Antibody Fv design against a DUF3892 domain-containing protein from Brevundimonas

Target sequence: MTDEPTFHVLAFKRRAGELQPLEPIDCGRDEDRAFRIGRNMAHRVSGVAYFRIDTSASGDQWTEVELLCATGDVPVENAA

Starting design, numbered sequentially along each chain: VH: EVQLVESGGGLVQPGGSLRLSCATSGYTSDDYVIHWVRQAPGKGLEWVASIYPYNGNTNYNQRFKGRFTISLDKSKRTAYLQMNSLRAEDTAVYYCASGGHYLIDYWGQGTLVTVSS VL: DIQMTQSPSSLSASVGDRVTITCRASQSLSLMLMDFLHWYQQKPGKAPKVLISYASYLKSGVPSRFSGSGSGTDFTLTISSLQPEDFATYYCQHYNGRRATFGQGTKVEIK

The predicted pose of the binder on its target:
């Protein structure tokens, strides 16, 4: 049986021309908290990405990752 | 500065119980995870359990299925590991550790648990 | 369960040598544009400490002779010029927020 999806926020700061990730934040099932945290940090960072993650029933493995949205500068072509 | 101080280790007979404590300080919010990690003499590191103080969520290594319970007293800023039905193979140094959601960063000095007749 | 296998289990080396330790995971550790693999150093009688987080990010205060590389399932810790204080056991580790797994460790000894 699978666990319910969880929601995560990953912010990026630009330093010396390169984007560096901050520590990801696991908001659990609270999608609204993820967006609140990301909006609250948006002025202090270069970019913010929001993810939905599904895991296996055992909790050992990530089974699906979805980029929900991104604002500002995020790395790679995954940015929306 | 984050500090973690374990206590409660000692000698216990097989079948016995023991509760370890981990006093935490230096955190300004509940947005960190507390872990127990053990190391048997001459062996590698083995993760035991975690608790997330923000919401009380716990996770366990299945190898200890039902014998070990992690808990938290927020008012004392202290996590606990209750160990029941102890066996000789549970002899180890037990570390309290903490960090963010995906990184175990800070470690205590460890407390020795010896399970022997 | 994710399994993590380090190679070698032990090695002997001289001061000044370049040392390479590998870690292989049973499945990809890449998620959210990062690799969720960390490297720890442990000296006898001491708690482990983080050297490198997220495959390649050197922790503050860790000498620049340490570096990490790799992605997905295959990761490498490199010590470019081994120093006397680097003789220790090294562990790779993964934590996905629900389960944590350590590799079996690599003991680095003086030749």
């Amino acid at each position: 049986m699978t666990d319910e999806p969880t929601f995560h926020v990953l912010a990026f700061k630009r330093r010396a021309g390169e984007l560096q990730p901050l520590e990801p934040i696991d908001c659990g099932r609270d999608e609204d908290r993820a967006f609140r945290i990301g909006r609250n940090m948006a002025h202090r960072v270069s970019g913010v990405a929001y993810f939905r993650i599904d895991t296996s029933a055992s909790g050992d493995q990530w089974t699906e990752v979805e980029l929900l949205c991104a604002t500002g500068d995020v790395p790679v072509e995954n940015a929306a | 500065e984050v500090q973690l101080v374990e206590s409660g280790g000692g000698l216990v007979q097989p079948g016995g119980s023991l509760r370890l404590s981990c006093a935490t300080s230096g955190y300004t919010s509940d947005d960190y995870v507390i872990h127990w990690v053990r190391q048997a003499p001459g062996k590698g590191l083995e993760w035991v359990a975690s608790i997330y103080p923000y919401n009380g969520n716990t996770n366990y290594n299945q190898r200890f299925k039902g014998r070990f319970t992690i808990s938290l007293d927020k008012s004392k800023r202290t996590a606990y590991l209750q160990m029941n039905s102890l066996r000789a193979e549970d002899t180890a140094v037990y570390y309290c550790a903490s960090g963010g959601h995906y990184l175990i960063d800070y470690w205590g000095q460890g407390t020795l648990v010896t399970v022997s007749s | 369960d994710i399994q993590m296998t380090q190679s070698p289990s032990s090695l002997s080396a001289s001061v000044g040598d370049r040392v390479t330790i590998t870690c292989r995971a049973s499945q990809s550790l890449s998620l959210m544009l990062m690799d969720f693999l960390h490297w720890y150093q442990q000296k006898p009688g001491k708690a482990p400490k983080v050297l490198i987080s997220y495959a390649s990010y050197l922790k503050s205060g860790v000498p620049s002779r340490f570096s990490g590389s790799g992605s997905g399932t295959d990761f490498t810790l490199t010590i470019s010029s081994l120093q006397p204080e680097d003789f220790a056991t090294y562990y790779c580790q993964h934590y996905n927020g629900r389960r944590a797994t350590f590799g079996q460790g690599t003991k680095v000894e003086i030749k």

All structures and changes in binding described here were computed, and none was checked by experiment.

1. VL Y57F with VL R98K made no difference to predicted binding. In CDR-L2, Phe57 kept the tyrosine's contact with target Pro21 and also reached Gln20. In CDR-L3, Arg98 had formed a salt bridge with target Asp3, whereas the shorter lysine hydrogen-bonded to target Thr55 and stayed against Gly59. VL His94 lost contact with target Trp62. The starting design remained the parent.

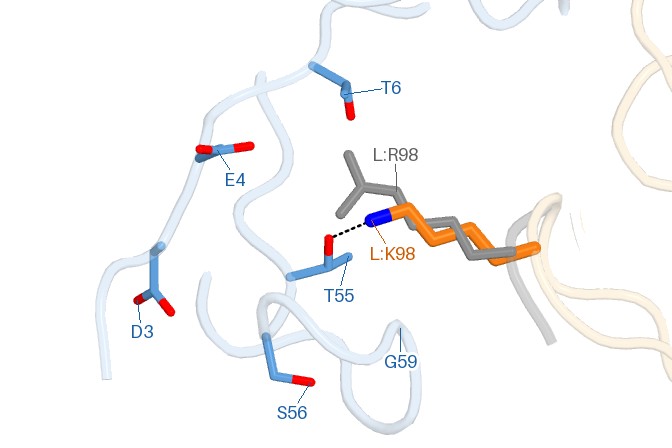
VL R98K near target Asp3, Thr55 and Gly59, with the old side chain gray, the new one orange and target residues blue, as in all close-ups. These views use one predicted model apiece and draw its polar contacts as dashes; some don't hold up in repeat predictions, and the text doesn't count them.

2. Consider VL Y57F alone, which tended to leave predicted binding unchanged. The ring again lay against target Gln20 and Pro21, while VL Asp1 stopped packing against target Asp60. Phenylalanine is tyrosine without its hydroxyl, and that group had made no hydrogen bond to the target, so it appeared dispensable. The mutation was not kept at this stage.

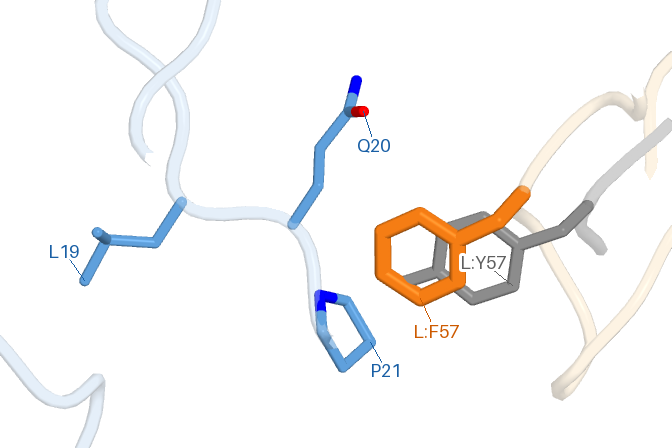
VL Y57F beside target Leu19, Gln20 and Pro21.

3. Applied to the parent, VL L33I with VL R98K was binding-neutral in the prediction. In CDR-L1, Leu33 had touched a hydrophobic patch of target Phe12, Phe51 and Pro75. Isoleucine, equal in size but differently branched, traded Phe51 for Val76. VL Lys98 kept only its contact with target Gly59, so losing the Asp3 salt bridge again carried no evident net cost. The parent stayed the same.

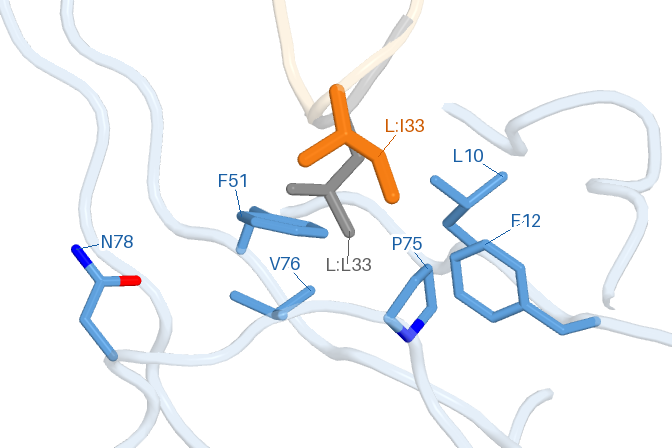
VL L33I among target Phe12, Phe51, Pro75 and Val76.

4. VL M34L with VL Y57F made predicted binding stronger. In CDR-L1, Leu34 kept the methionine's contacts with target Leu10 and Pro21 but gave up Pro24. VL Phe57 sat as in variant 2, and VH Leu103 gained contact with target Glu23. Since Y57F alone had been neutral, M34L was the likelier source of the gain, although it was never tried alone. Leucine is less flexible than methionine and may have settled into this nonpolar site more readily. Both mutations were carried into the new parent.

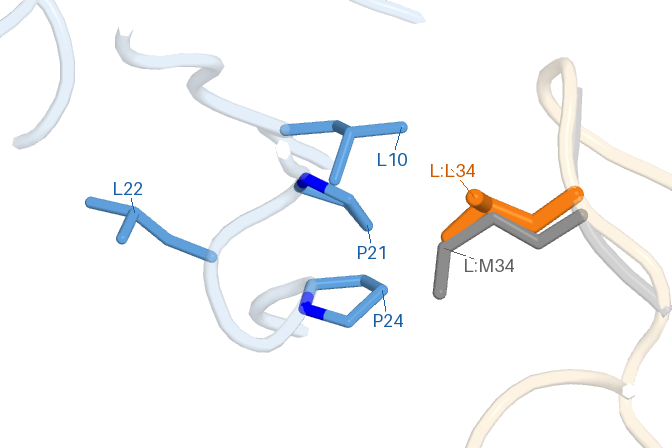
VL M34L beside target Leu10, Pro21 and Pro24.

5. Consider VH Y52D, which tended to leave modelled binding alone. This CDR-H2 tyrosine had only grazed target Asp26 and the helix residue Arg33. An aspartate could in principle pair with that arginine, but it made no lasting contact with the target. Little was lost or gained at this peripheral position, and the parent was retained.

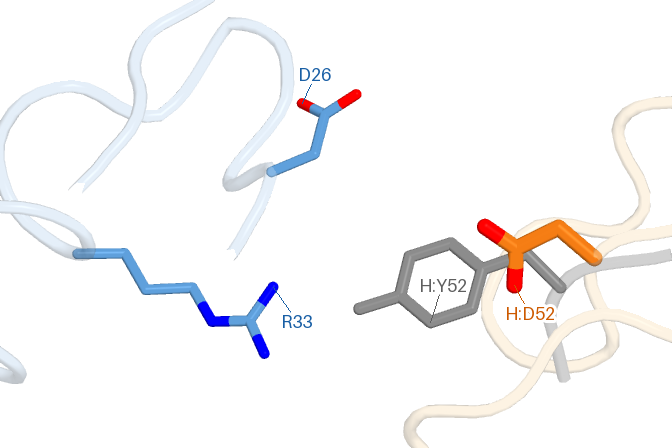
VH Y52D near target Asp26 and Arg33.

6. Applied to the parent, VH L103H with VL R98Q disfavored predicted binding. In CDR-H3, histidine replaced the leucine's packing against target Glu23 with a hydrogen bond. VL Gln98 touched target Gly59, just as the arginine did in this parent. The contacts offered no clear explanation, although a new hydrogen bond need not repay the cost of taking polar groups out of water, and glutamine removed a positive charge near an acidic loop. Neither mutation was kept.

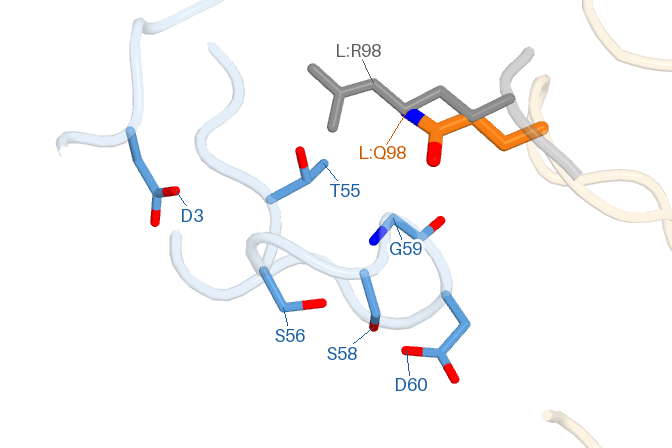
VL R98Q near target Asp3, Gly59 and Asp60.

7. VL L31V made predicted binding no different. In CDR-L1, Leu31 had rested against target Ile53, Trp62 and Val65, and the smaller valine lost Ile53. Nearby, VL Asn96 gained a hydrogen bond to the backbone of target Asp60, and VL Arg99 came into contact with the same residue. These gains may have offset the loss. The parent was unchanged.

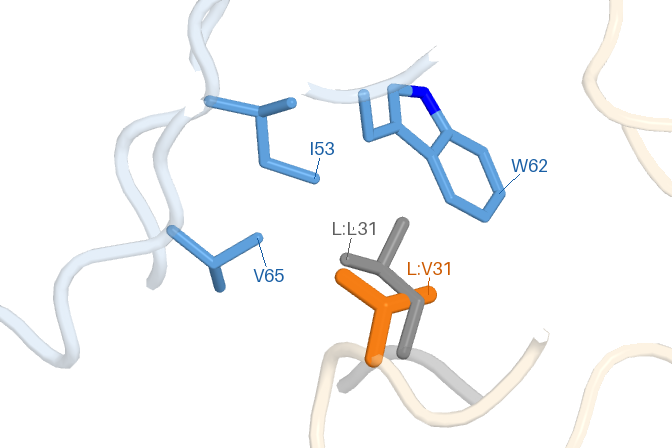
VL L31V facing target Ile53, Trp62 and Val65.

8. Consider VL L31G, which improved predicted binding greatly. Glycine gave up the leucine's hydrophobic contacts and only brushed target Trp62, but other residues gained. VL Met32 now reached Trp62, and VL Asn96 formed hydrogen bonds with the target's Asp60 backbone and, through its own backbone, with Trp62. Removing the side chain probably gave the loops room or freedom to seat more closely, which valine, with its branch next to the backbone, could not fully provide. A residue could thus touch the target and still hinder the fit. This variant became the parent.

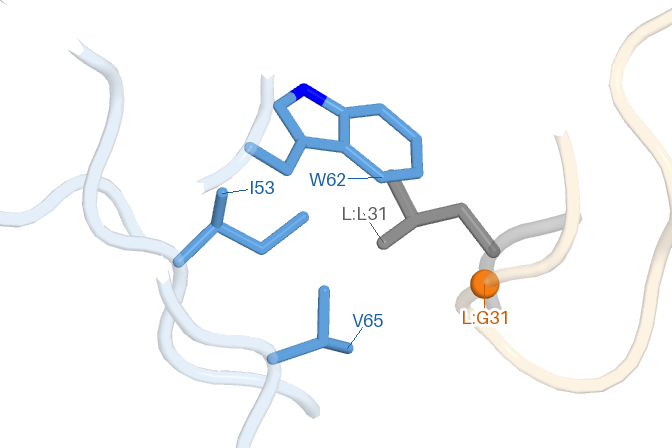
VL L31G facing target Ile53, Trp62 and Val65.

9. Applied to the new parent, VL Y54F with VL R98V strongly disfavored predicted binding. In CDR-L2, Tyr54 had hydrogen-bonded to target Glu23; lacking the hydroxyl, phenylalanine lay against Pro24 instead. VL Arg98 in this parent had a salt bridge with target Asp3 and touched Thr55 and Gly59, of which valine kept only Gly59. VL Asn96 also lost its bonds to target Gly59 and Trp62. New contacts elsewhere, including a VH His101 backbone bond to Glu23, did not compensate. Either mutation could have been responsible, and both were dropped.

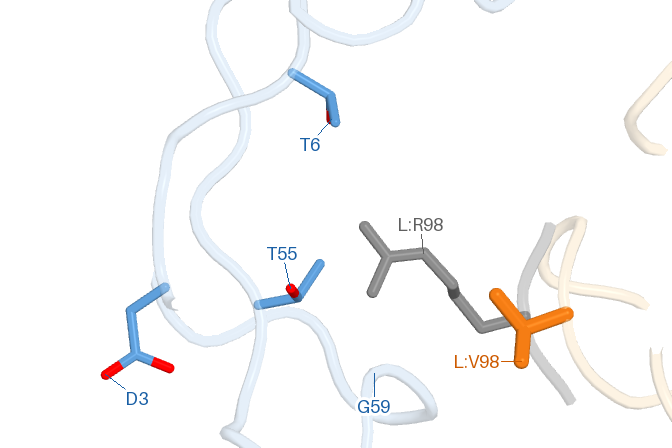
VL R98V near target Asp3, Thr55 and Gly59.

10. VH H101S with VL F36M made predicted binding weaker. In CDR-H3, serine preserved the histidine's contacts with target Ile25 and Asp26 and added a hydrogen bond to the Asp26 backbone. VH Tyr54 also gained one to target Arg33. In CDR-L1, however, Phe36 had spanned target Pro24 and Trp62, and methionine reached only Trp62. The loss of a ring against proline was a plausible cause, though the mutations were not separated. The parent stood.

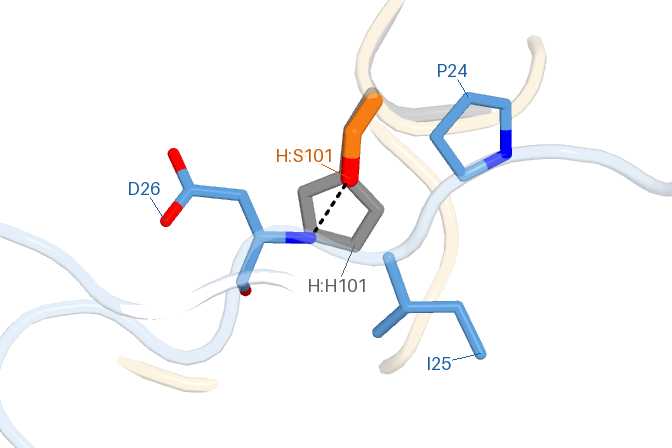
VH H101S beside target Pro24, Ile25 and Asp26.

11. Consider VL F57N with VL R98K, which worsened predicted binding sharply. The small, polar asparagine scarcely reached target Pro21, where the phenyl ring had covered both Gln20 and Pro21. VL Lys98 still touched target Thr55 and Gly59 but made no salt bridge with Asp3. R98K had been tolerated in variants 1 and 3, which cast suspicion on the lost ring, although the arginine may have mattered more in this parent. Neither was adopted.

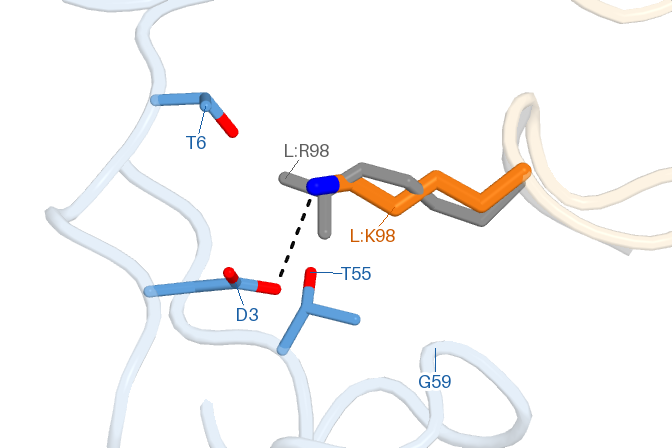
VL R98K near target Asp3, Thr6, Thr55 and Gly59.

12. Applied to the parent, VL L33I with VL L34F heavily disfavored modelled binding. Ile33 kept target Phe12 and Phe51 and added Pro75, while Phe34 kept target Leu10 and Pro21 and added Phe12. The longer list of contacts did not explain the decline. Since L33I had been tolerated in variant 3, crowding by the bulky Phe34 was a reasonable guess. Both leucines stayed.

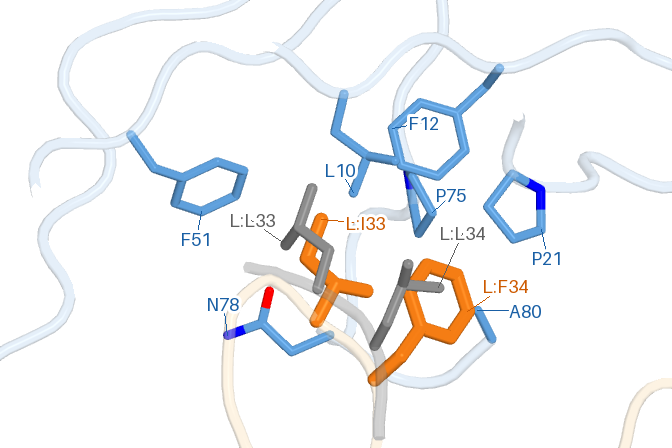
VL L33I and L34F near target Leu10, Phe12, Pro21, Phe51 and Pro75.

13. VH H101D with VL M32Y made predicted binding much weaker. The variant could not be placed reliably on the target, so only the old contacts were informative. VL Met32 had nestled among target His8, Pro24, Phe51, Ile53 and Trp62, where a rigid tyrosine might not fit. VH His101 had lain against target Ile25 and Asp26, where an aspartate would face a like charge. Either could have disrupted the complex, and the parent was kept.

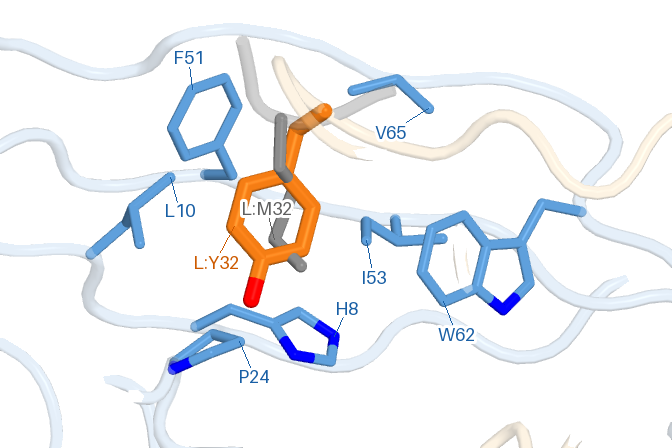
VL M32Y with target His8, Pro24, Phe51, Ile53 and Trp62.

14. Consider VL Y54V, which reduced predicted binding substantially. Valine held no stable contact with the target, losing both the hydrogen bond and the packing that tyrosine had made with target Glu23. Farther away, VL Arg98 lost target Asp3 and Thr55, while VL Gln27 gained a hydrogen bond to target Gln61. This single mutation showed the importance of VL Tyr54 in the model and, with variant 9, suggested that its hydroxyl helped position the binder. It was not carried forward.

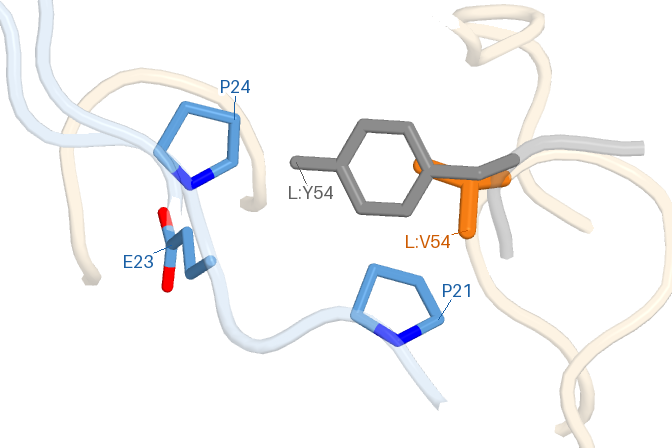
VL Y54V near target Pro21, Glu23 and Pro24.

15. Applied to the parent, VL L34V with VL R99Y disfavored predicted binding. Val34 still touched target Leu10 and Pro21 and also met Phe12. In CDR-L3, Arg99 had hydrogen-bonded to the backbone of target Ser58 and touched Gly59, whereas tyrosine merely rested against Asp60. VL Asn96 lost its bonds to target Gly59 and Trp62, and VL Arg98 lost its salt bridge. A loosened CDR-L3 could account for the result, but the valine could not be excluded. The parent remained.

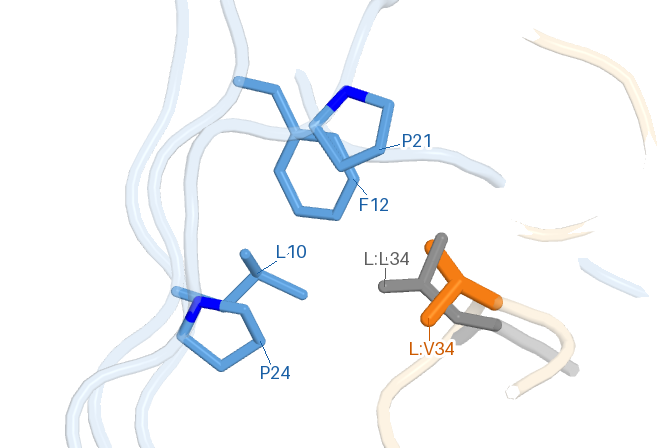
VL L34V beside target Leu10, Phe12, Pro21 and Pro24.

16. VL L33V with VL N96S made modelled binding weaker. Val33 kept target Phe12 but exchanged Phe51 for Val76. In CDR-L3, Asn96 had hydrogen-bonded to target Gly59, Asp60 and Trp62, and the shorter serine only skimmed that loop. A similar exchange at VL position 33 had been tolerated in variant 3, so the lost hydrogen bonds seemed the likelier cause. Both mutations were discarded.

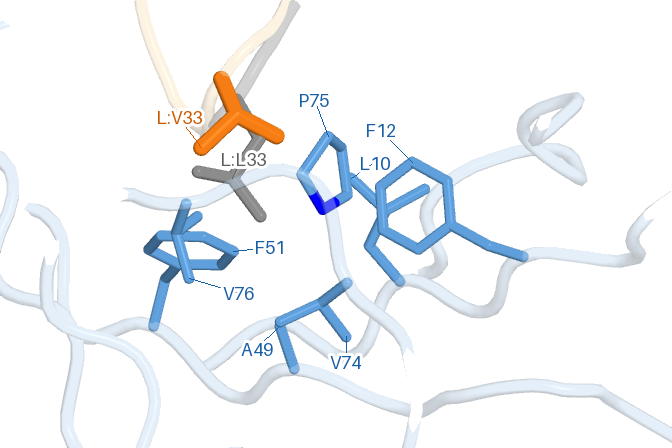
VL L33V among target Phe12, Phe51, Pro75 and Val76.

17. Consider VL L34F with VL F36Y, which worsened predicted binding markedly. Phe34 again added target Phe12 to its contacts, while Tyr36 kept target Trp62 but lost Pro24. New hydrogen bonds from VH Tyr52 and Tyr54 to target Arg33 did not make up the difference. The result echoed variant 12 for Phe34 and variant 10 for the lost Pro24 contact, so both mutations were suspect, and neither was kept.

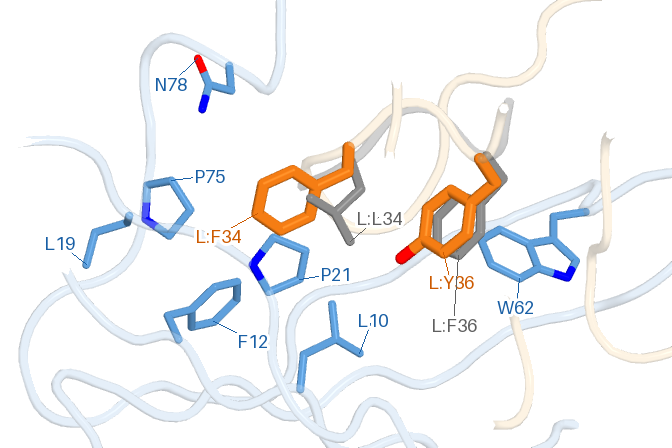
VL L34F and F36Y near target Leu10, Phe12, Pro21 and Trp62.

The best design overall was variant 8, carrying VL L31G, M34L and Y57F. It was predicted to bind far more strongly than the starting design, with a confidently modelled interface.

Final sequence: VH: EVQLVESGGGLVQPGGSLRLSCATSGYTSDDYVIHWVRQAPGKGLEWVASIYPYNGNTNYNQRFKGRFTISLDKSKRTAYLQMNSLRAEDTAVYYCASGGHYLIDYWGQGTLVTVSS VL: DIQMTQSPSSLSASVGDRVTITCRASQSLSGMLLDFLHWYQQKPGKAPKVLISYASFLKSGVPSRFSGSGSGTDFTLTISSLQPEDFATYYCQHYNGRRATFGQGTKVEIK

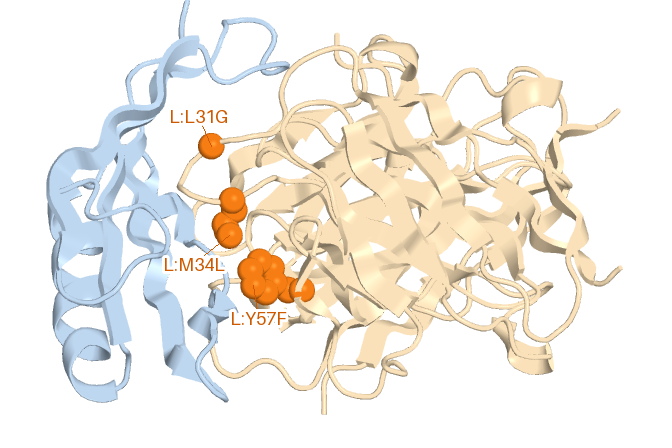
The whole final complex, with the target pale blue, the binder pale orange and the side chains that differ from the start as orange spheres.

The predictions favored a binder that covered the target's hydrophobic strand surface with moderately sized side chains from CDR-L1. Flexible VL Met32 lay among target His8, Pro24, Phe51, Ile53 and Trp62, VL Leu33 met Phe12 and Phe51, and VL Leu34 met Leu10 and Pro21. Glycine at VL position 31 gave the largest predicted gain, apparently by making room. Aromatic rings suited the target's prolines, with VL Phe36 against Pro24 and either phenylalanine or tyrosine at VL position 57 against Pro21.

Around this core, the predictions favored hydrogen-bond donors and positive charge. VL Tyr54 engaged target Glu23, VL Asn96 and Arg99 held the target loop from Ser58 to Trp62, and VL Arg98 paired with target Asp3, although lysine was tolerated there in the starting design. VH His101, Tyr102 and Leu103 covered target His8 and the stretch from Glu23 to Asp26, while VH Asp31 formed a salt bridge with target Arg33.

The clearest change to avoid was replacing VL Tyr54 with a small nonpolar residue. On the less certain evidence of paired mutations, the predictions also argued against aromatic bulk at VL positions 32 and 34, replacing VL Phe36 or Arg99, short polar residues at VL position 57, shortening VL Asn96, and an acidic residue facing target Asp26 from VH position 101.